Client: The target is a B12-binding domain-containing protein from Enterococcus sp. Its sequence is: MTIFLGGTCNESSWRDELMPMLEDAGFEYFNPVVDDWTPDFIAIENQIKSKQDTIELYVITSQMTGVYSIAEAVQSSNKRPRQTIFCVLEQGFDEGQLRSLRAVSDLISRNGARTHTKLNDIVLGLEAKK

The starting design is a 63-residue minibinder: QEERLPRSEQGEALVDFLVANVPERGSMEEQARFWKAANAADGGDPVIDAAIRLLEERVRSMQ

Backbone model:
Amino acid sequence: MTIFLGGTCNESSWRDELMPMLEDAGFEYFNPVVDDWTPDFIAIENQIKSKQDTIELYVITSQMTGVYSIAEAVQSSNKRPRQTIFCVLEQGFDEGQLRSLRAVSDLISRNGARTHTKLNDIVLGLEAKK
Amino acid sequence: QEERLPRSEQGEALVDFLVANVPERGSMEEQARFWKAANAADGGDPVIDAAIRLLEERVRSMQ
């Protein structure tokens, strides 16, 4: 089981916070954000996401610039709901943004996927399923 | 156990997200083009297709 760390990249530190927490809990992960990105990395990323036991995690923060992660999370929740986790860290968003993100979280949850608003709840939810 | 939303309503939620987070008309057009290209490369998803169609309609109505 590998956790794909999708979601907000630009000037966000959520991966730096979550990766040690996952390691401490004994979970493996794939971080798609690299300084030395190459076209071959697309194939590696797709290979990870195509694995039968990959969990696709999408964490959204107010620094978001890659909004297609939202579409990816919805797509994943329709195809593989039990292997999809969507987490919106609400700090820094305005009311209209939060309303729209909560509506997306609700539809993802209705598809059967897990949703959170705190990083620690991601780890707790993963541990509960072990 | 809440019932799954119809695909059209899922698409509407995606458009509402885009409008709330990318308010400029030009930026919404760029997102529509990007989402079309990315969705086509992934083999097409009907929820994302519906969202793109709705977004394009909203952009046209702003003219």

What site does it cover?

Consultant: A mostly helical surface, where the target's hydrophobic Val67, Tyr68, Ile70, Val74 and Leu107 lie among polar residues such as Asn78, Gln97 and Arg110. Every structure and binding outcome here is predicted rather than measured.

Client: Each trial edits the best design so far, the parent sequence. What do V22N and Q31E do?

Consultant: Predicted affinity rises, and both are carried forward. Binder loop residue Val22 only grazes target Val67, and asparagine there has no stable contact. In helix 2, Glu31 rests against Val67 as glutamine does. These contacts don't explain the gain.

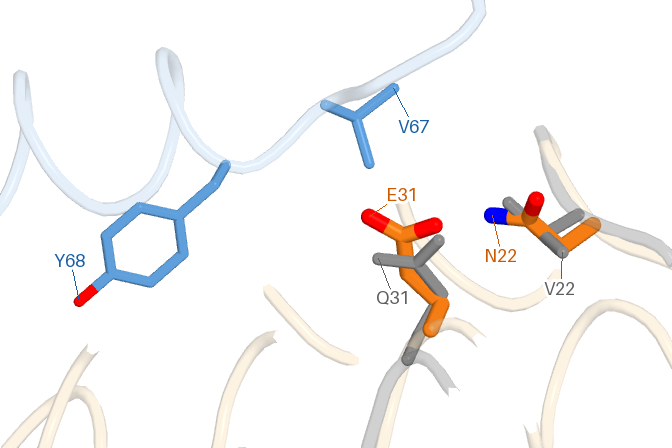
Q31E and V22N, with old side chains gray, new ones orange, and target Val67 and Tyr68 blue. These views use one predicted model apiece and draw its polar contacts as dashes; some don't hold up in repeat predictions, and the text doesn't count them.

Client: How about L5K with N22I?

Consultant: The pair is expected to reduce affinity sharply. Binder loop residue Leu5 lies against target Leu107 and Arg110. Lysine loses Leu107 and puts positive charge beside Arg110, while binder Glu3 loses its backbone hydrogen bond to that arginine. Repulsion is plausible, though Ile22, which just brushes target Val67, may contribute.

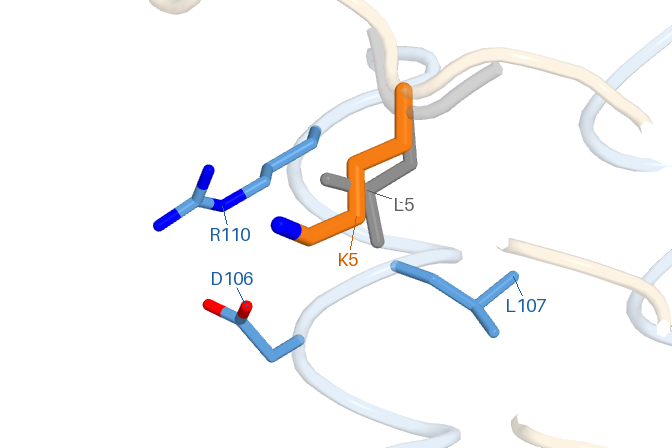
L5K beside target Asp106, Leu107 and Arg110.

Client: And A20H with W35F?

Consultant: This design is predicted to bind far more weakly. In the parent sequence, Ala20 in helix 1 skims target Gly96, Gln97 and Ser100, and Trp35 in helix 2 covers target Val67, Tyr68 and Ala71. The variant cannot be placed reliably, so its contacts are unknown.

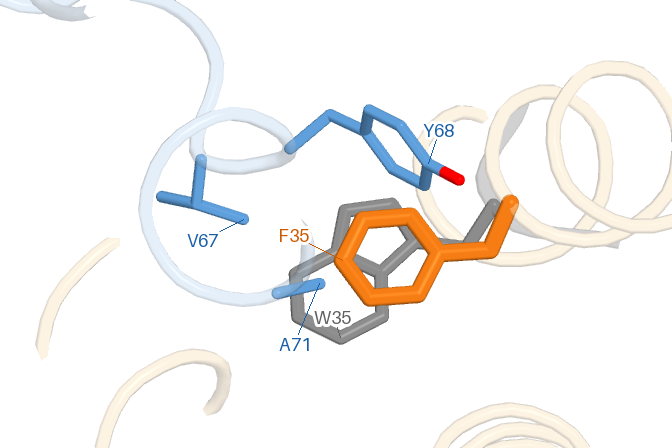
W35F with target Val67, Tyr68 and Ala71.

Client: What happens with Q10R and L14M in helix 1?

Consultant: Predicted affinity falls steeply. Binder Gln10 hydrogen-bonds to target Asn78 and Asn111, while Leu14 nestles against target Ile70 and Val74. Longer side chains might disturb either fit, but there is no dependable bound structure to show it.

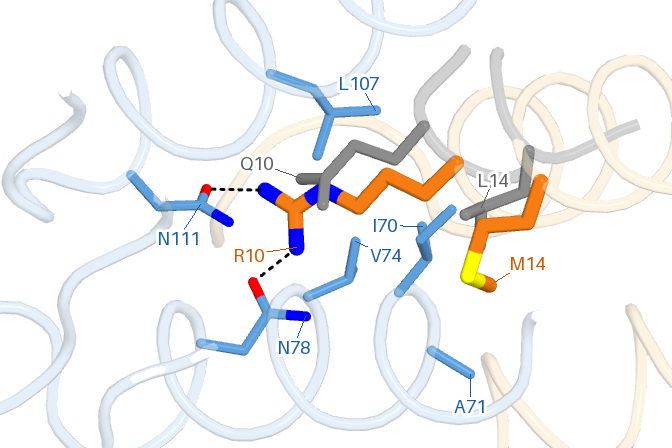
Q10R and L14M among target Ile70, Val74, Asn78 and Asn111.

Client: R4W together with A20T?

Consultant: They are predicted to diminish binding greatly. Binder loop residue Arg4 hydrogen-bonds to target Asn78 and Asn111; tryptophan gives up those bonds and leans on target Arg110, which loses its bond to binder Glu3. Thr20 gains packing against target Gly96 and Ser100, but the polar losses may outweigh it.

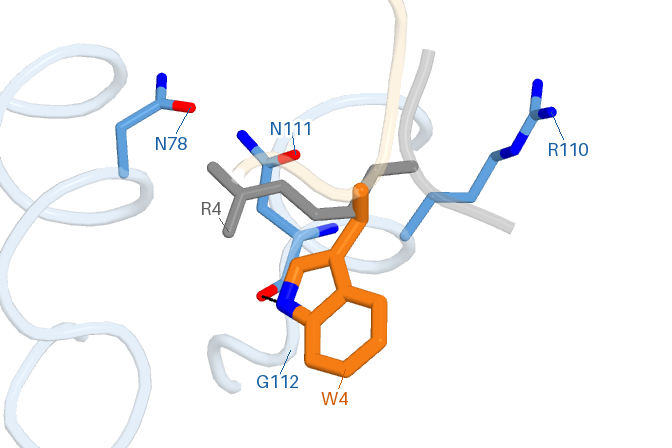
R4W near target Asn78, Arg110 and Asn111.

Client: What does W35F do alone?

Consultant: It is expected to reduce affinity substantially. Phenylalanine still meets target Val67, Tyr68 and Ala71, so keeping the same neighbours isn't enough. Tryptophan's larger ring system probably fills this surface better.

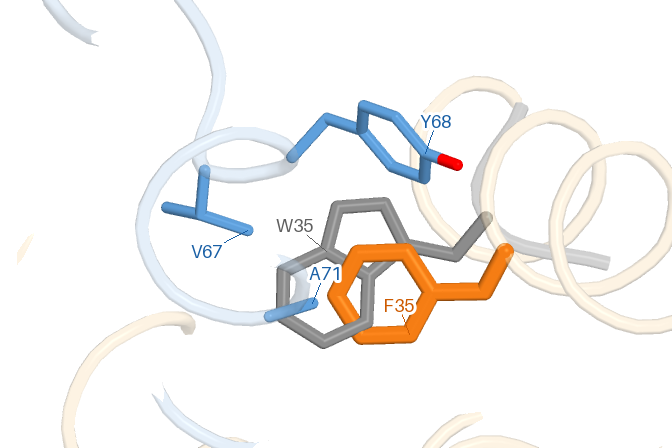
W35F against target Val67, Tyr68 and Ala71.

Client: And L14W?

Consultant: Predicted affinity drops a long way, with no credible bound arrangement. Binder Leu14 already touches target Ile70 and Val74, and there may be no room for tryptophan.

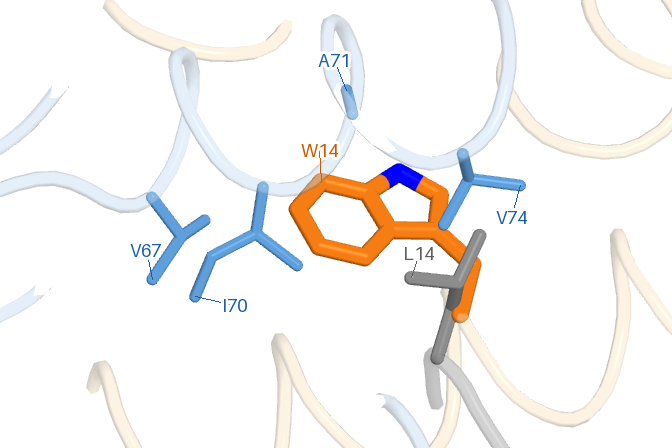
L14W facing target Val67, Ile70, Ala71 and Val74.

Client: How does L5Q with F34L fare?

Consultant: It is predicted to bind much more weakly. The substitutions remove the loop leucine beside target Leu107 and the helix 2 aromatic ring against target Tyr68. Either loss could matter, but the modelled complex is too uncertain to say.

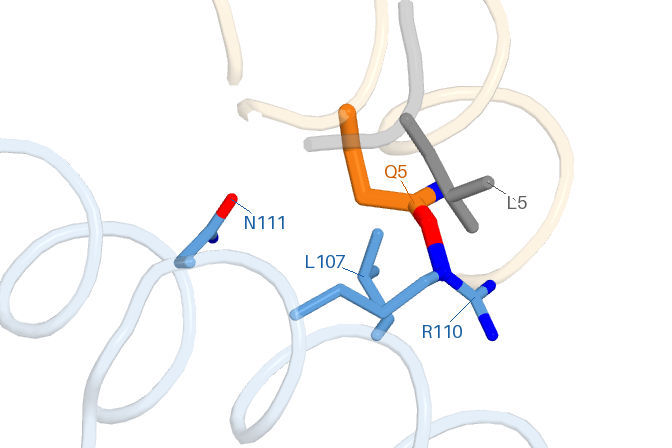
L5Q alongside target Leu107, Arg110 and Asn111.

Client: E31K and V47W?

Consultant: Together they are predicted to diminish binding severely. One reverses a binder charge beside target Val67; the other adds bulk in helix 3, where Val47 scarcely reaches target Val74 and Asn78. Without a trustworthy placement, the cause stays open.

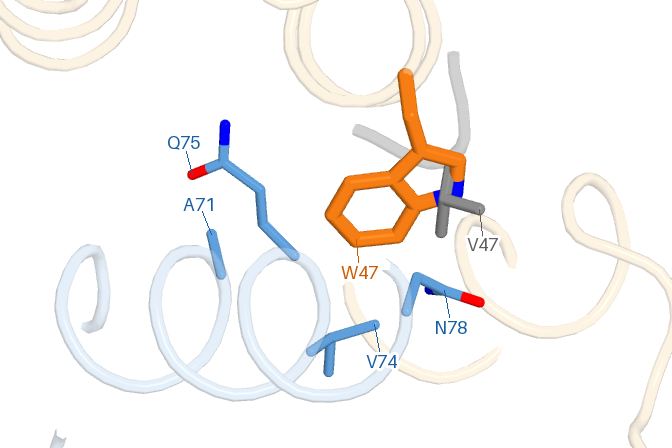
V47W near target Ala71, Val74, Gln75 and Asn78.

Client: What about A13I and L18I in helix 1?

Consultant: These are expected to enhance affinity, and both join the parent sequence. Binder Ala13 hardly reaches target Val104 and Leu107, whereas isoleucine settles against both and Ala103. Binder Phe17 also gains Val104, while position 18 loses its faint touch on target Val67. Filling a hydrophobic patch is a likely reason, though neither substitution is tested alone.

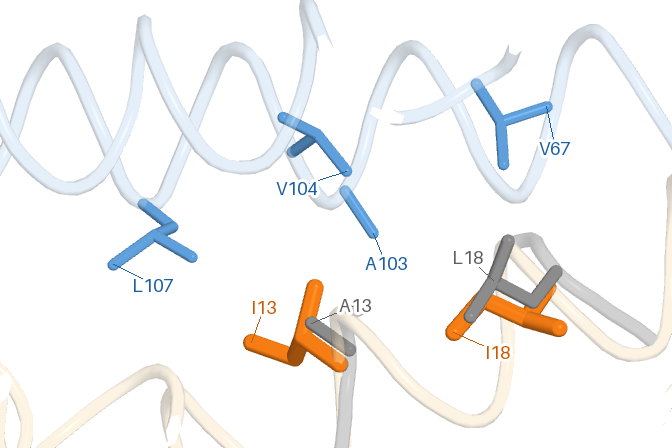
A13I and L18I with target Val67, Ala103, Val104 and Leu107.

Client: Then I13D?

Consultant: Predicted affinity falls. Aspartate keeps target Leu107 but loses Ala103 and Val104. A short, charged side chain presumably suits this nonpolar patch poorly, since burying a charge means stripping away its water.

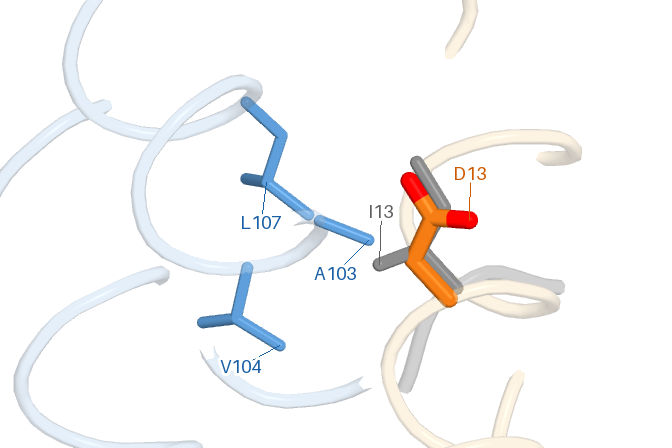
I13D beside target Ala103, Val104 and Leu107.

Client: Q10L with D45T?

Consultant: The combination is expected to reduce affinity greatly. Leucine cannot make Gln10's side-chain hydrogen bonds to target Asn78 and Asn111, and threonine replaces the loop aspartate beside target Gln75. No reliable complex emerges, and the effects can't be separated.

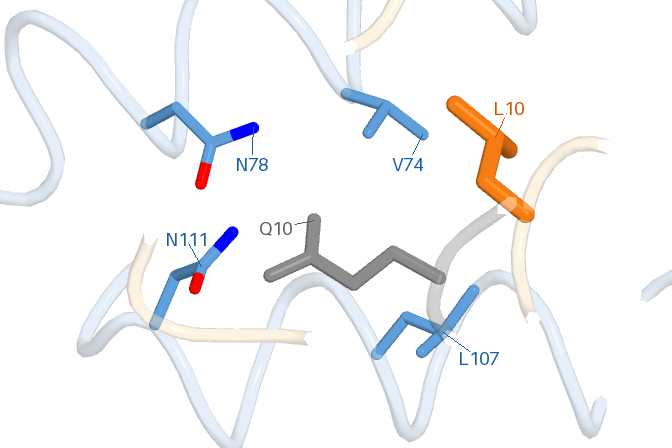
Q10L among target Val74, Asn78, Leu107 and Asn111.

Client: What does N21R do?

Consultant: It is predicted to boost binding, and is kept. Asn21, in binder helix 1, hydrogen-bonds to target Gln97. Arginine retains that bond, lies against target Val67 and hydrogen-bonds to the backbone of target Ser62 and Met64. Its reach and multiple donor groups probably explain the gain. Elsewhere, binder Arg4 engages target Asn78 more fully, while Gln10 loses its bond to target Asn111.

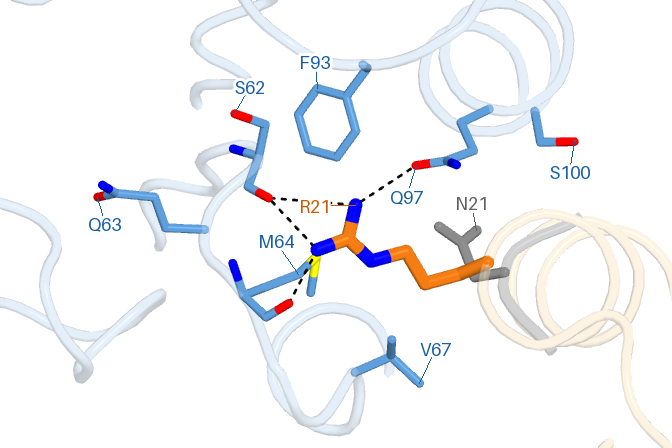
N21R with target Ser62, Met64, Val67 and Gln97.

Client: And D42A with I48V?

Consultant: Predicted affinity is essentially unchanged, so the parent sequence stays. Ala42 removes a negative charge in binder helix 2 near target Glu72. In helix 3, the smaller Val48 keeps target Ala71 but loses Tyr68 and Gln75. Relieved repulsion and lost packing may cancel.

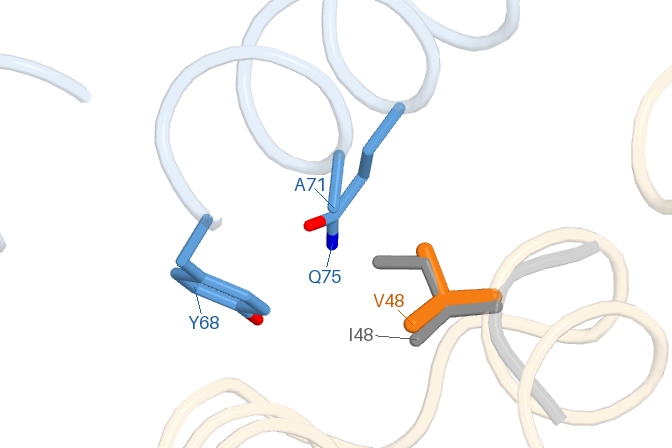
I48V facing target Tyr68, Ala71 and Gln75.

Client: F17Y and R21H?

Consultant: That variant is predicted to bind more weakly. Tyr17 keeps most of phenylalanine's contacts in helix 1, including target Met64, Ile70 and Leu101, but loses Gln97. His21 still touches target Val67 but makes none of arginine's hydrogen bonds. That looks the likelier cost, although tyrosine's hydroxyl could also matter.

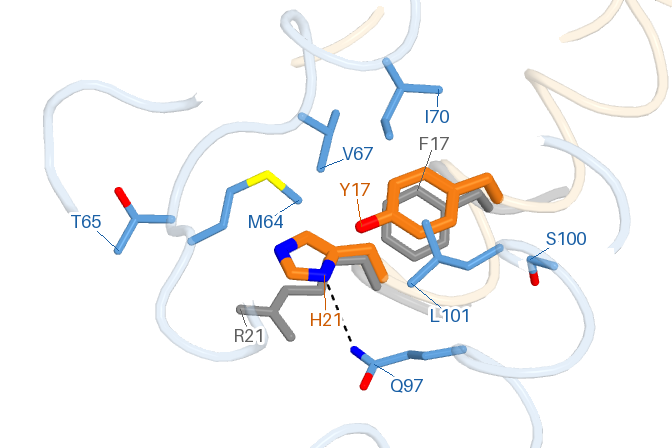
F17Y and R21H among target Met64, Val67, Ile70, Gln97 and Leu101.

Client: What about the reversions I13A and R21N?

Consultant: They are predicted to diminish binding. Alanine withdraws from the target patch around Val104, and asparagine keeps the bond to target Gln97 but not those to the Ser62 and Met64 backbone. This fits the idea that reach helps at both positions.

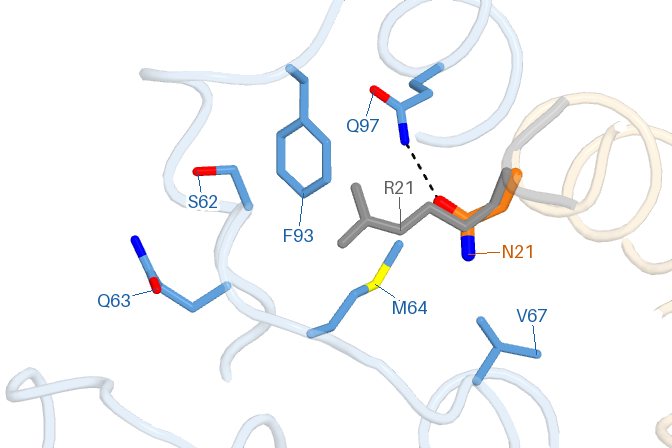
R21N near target Ser62, Met64, Val67 and Gln97.

Client: And D45N?

Consultant: Predicted affinity falls. The binder loop residue touches target Gln75 either way, but binder Ile48 loses contact with target Tyr68 and Gln75. Aspartate may help position the neighbouring helix 3.

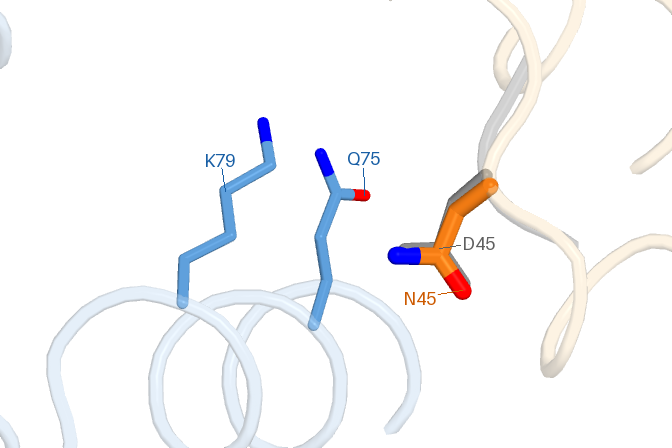
D45N beside target Gln75 and Lys79.

Client: Which design comes out best?

Consultant: The one carrying A13I, L18I, N21R, V22N and Q31E. It is predicted to bind far more tightly than the start, with a confidently modelled interface: QEERLPRSEQGEILVDFIVARNPERGSMEEEARFWKAANAADGGDPVIDAAIRLLEERVRSMQ

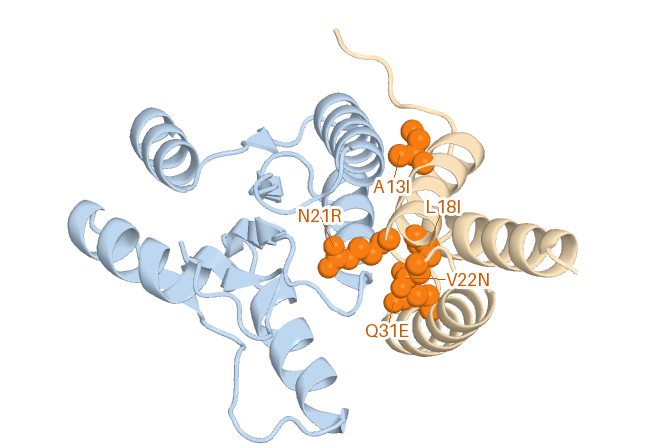
The final complex, with the target pale blue, the binder pale orange and side chains that differ from the start as orange spheres.

Client: So what does this target want from a binder?

Consultant: The predictions favor a closely fitted hydrophobic centre: binder Ile13 against target Ala103, Val104 and Leu107; binder Leu14 against Ile70 and Val74; binder Phe17 across Met64, Val67 and Leu101; and the large ring of binder Trp35 over Tyr68 and Ala71.

Around it, they favor hydrogen bonds, from binder Arg21 to the target's Ser62 and Met64 backbone and from binder Arg4 and Gln10 to target Asn78. The binder's loops also do best keeping nonpolar Leu5 and acidic Asp45.

They disfavor aspartate at binder position 13, tryptophan at 14, a smaller ring at 35 and asparagine at 45. Positive charge beside target Arg110 and replacing binder Arg4 or Gln10 also look costly, though that evidence comes only from paired substitutions.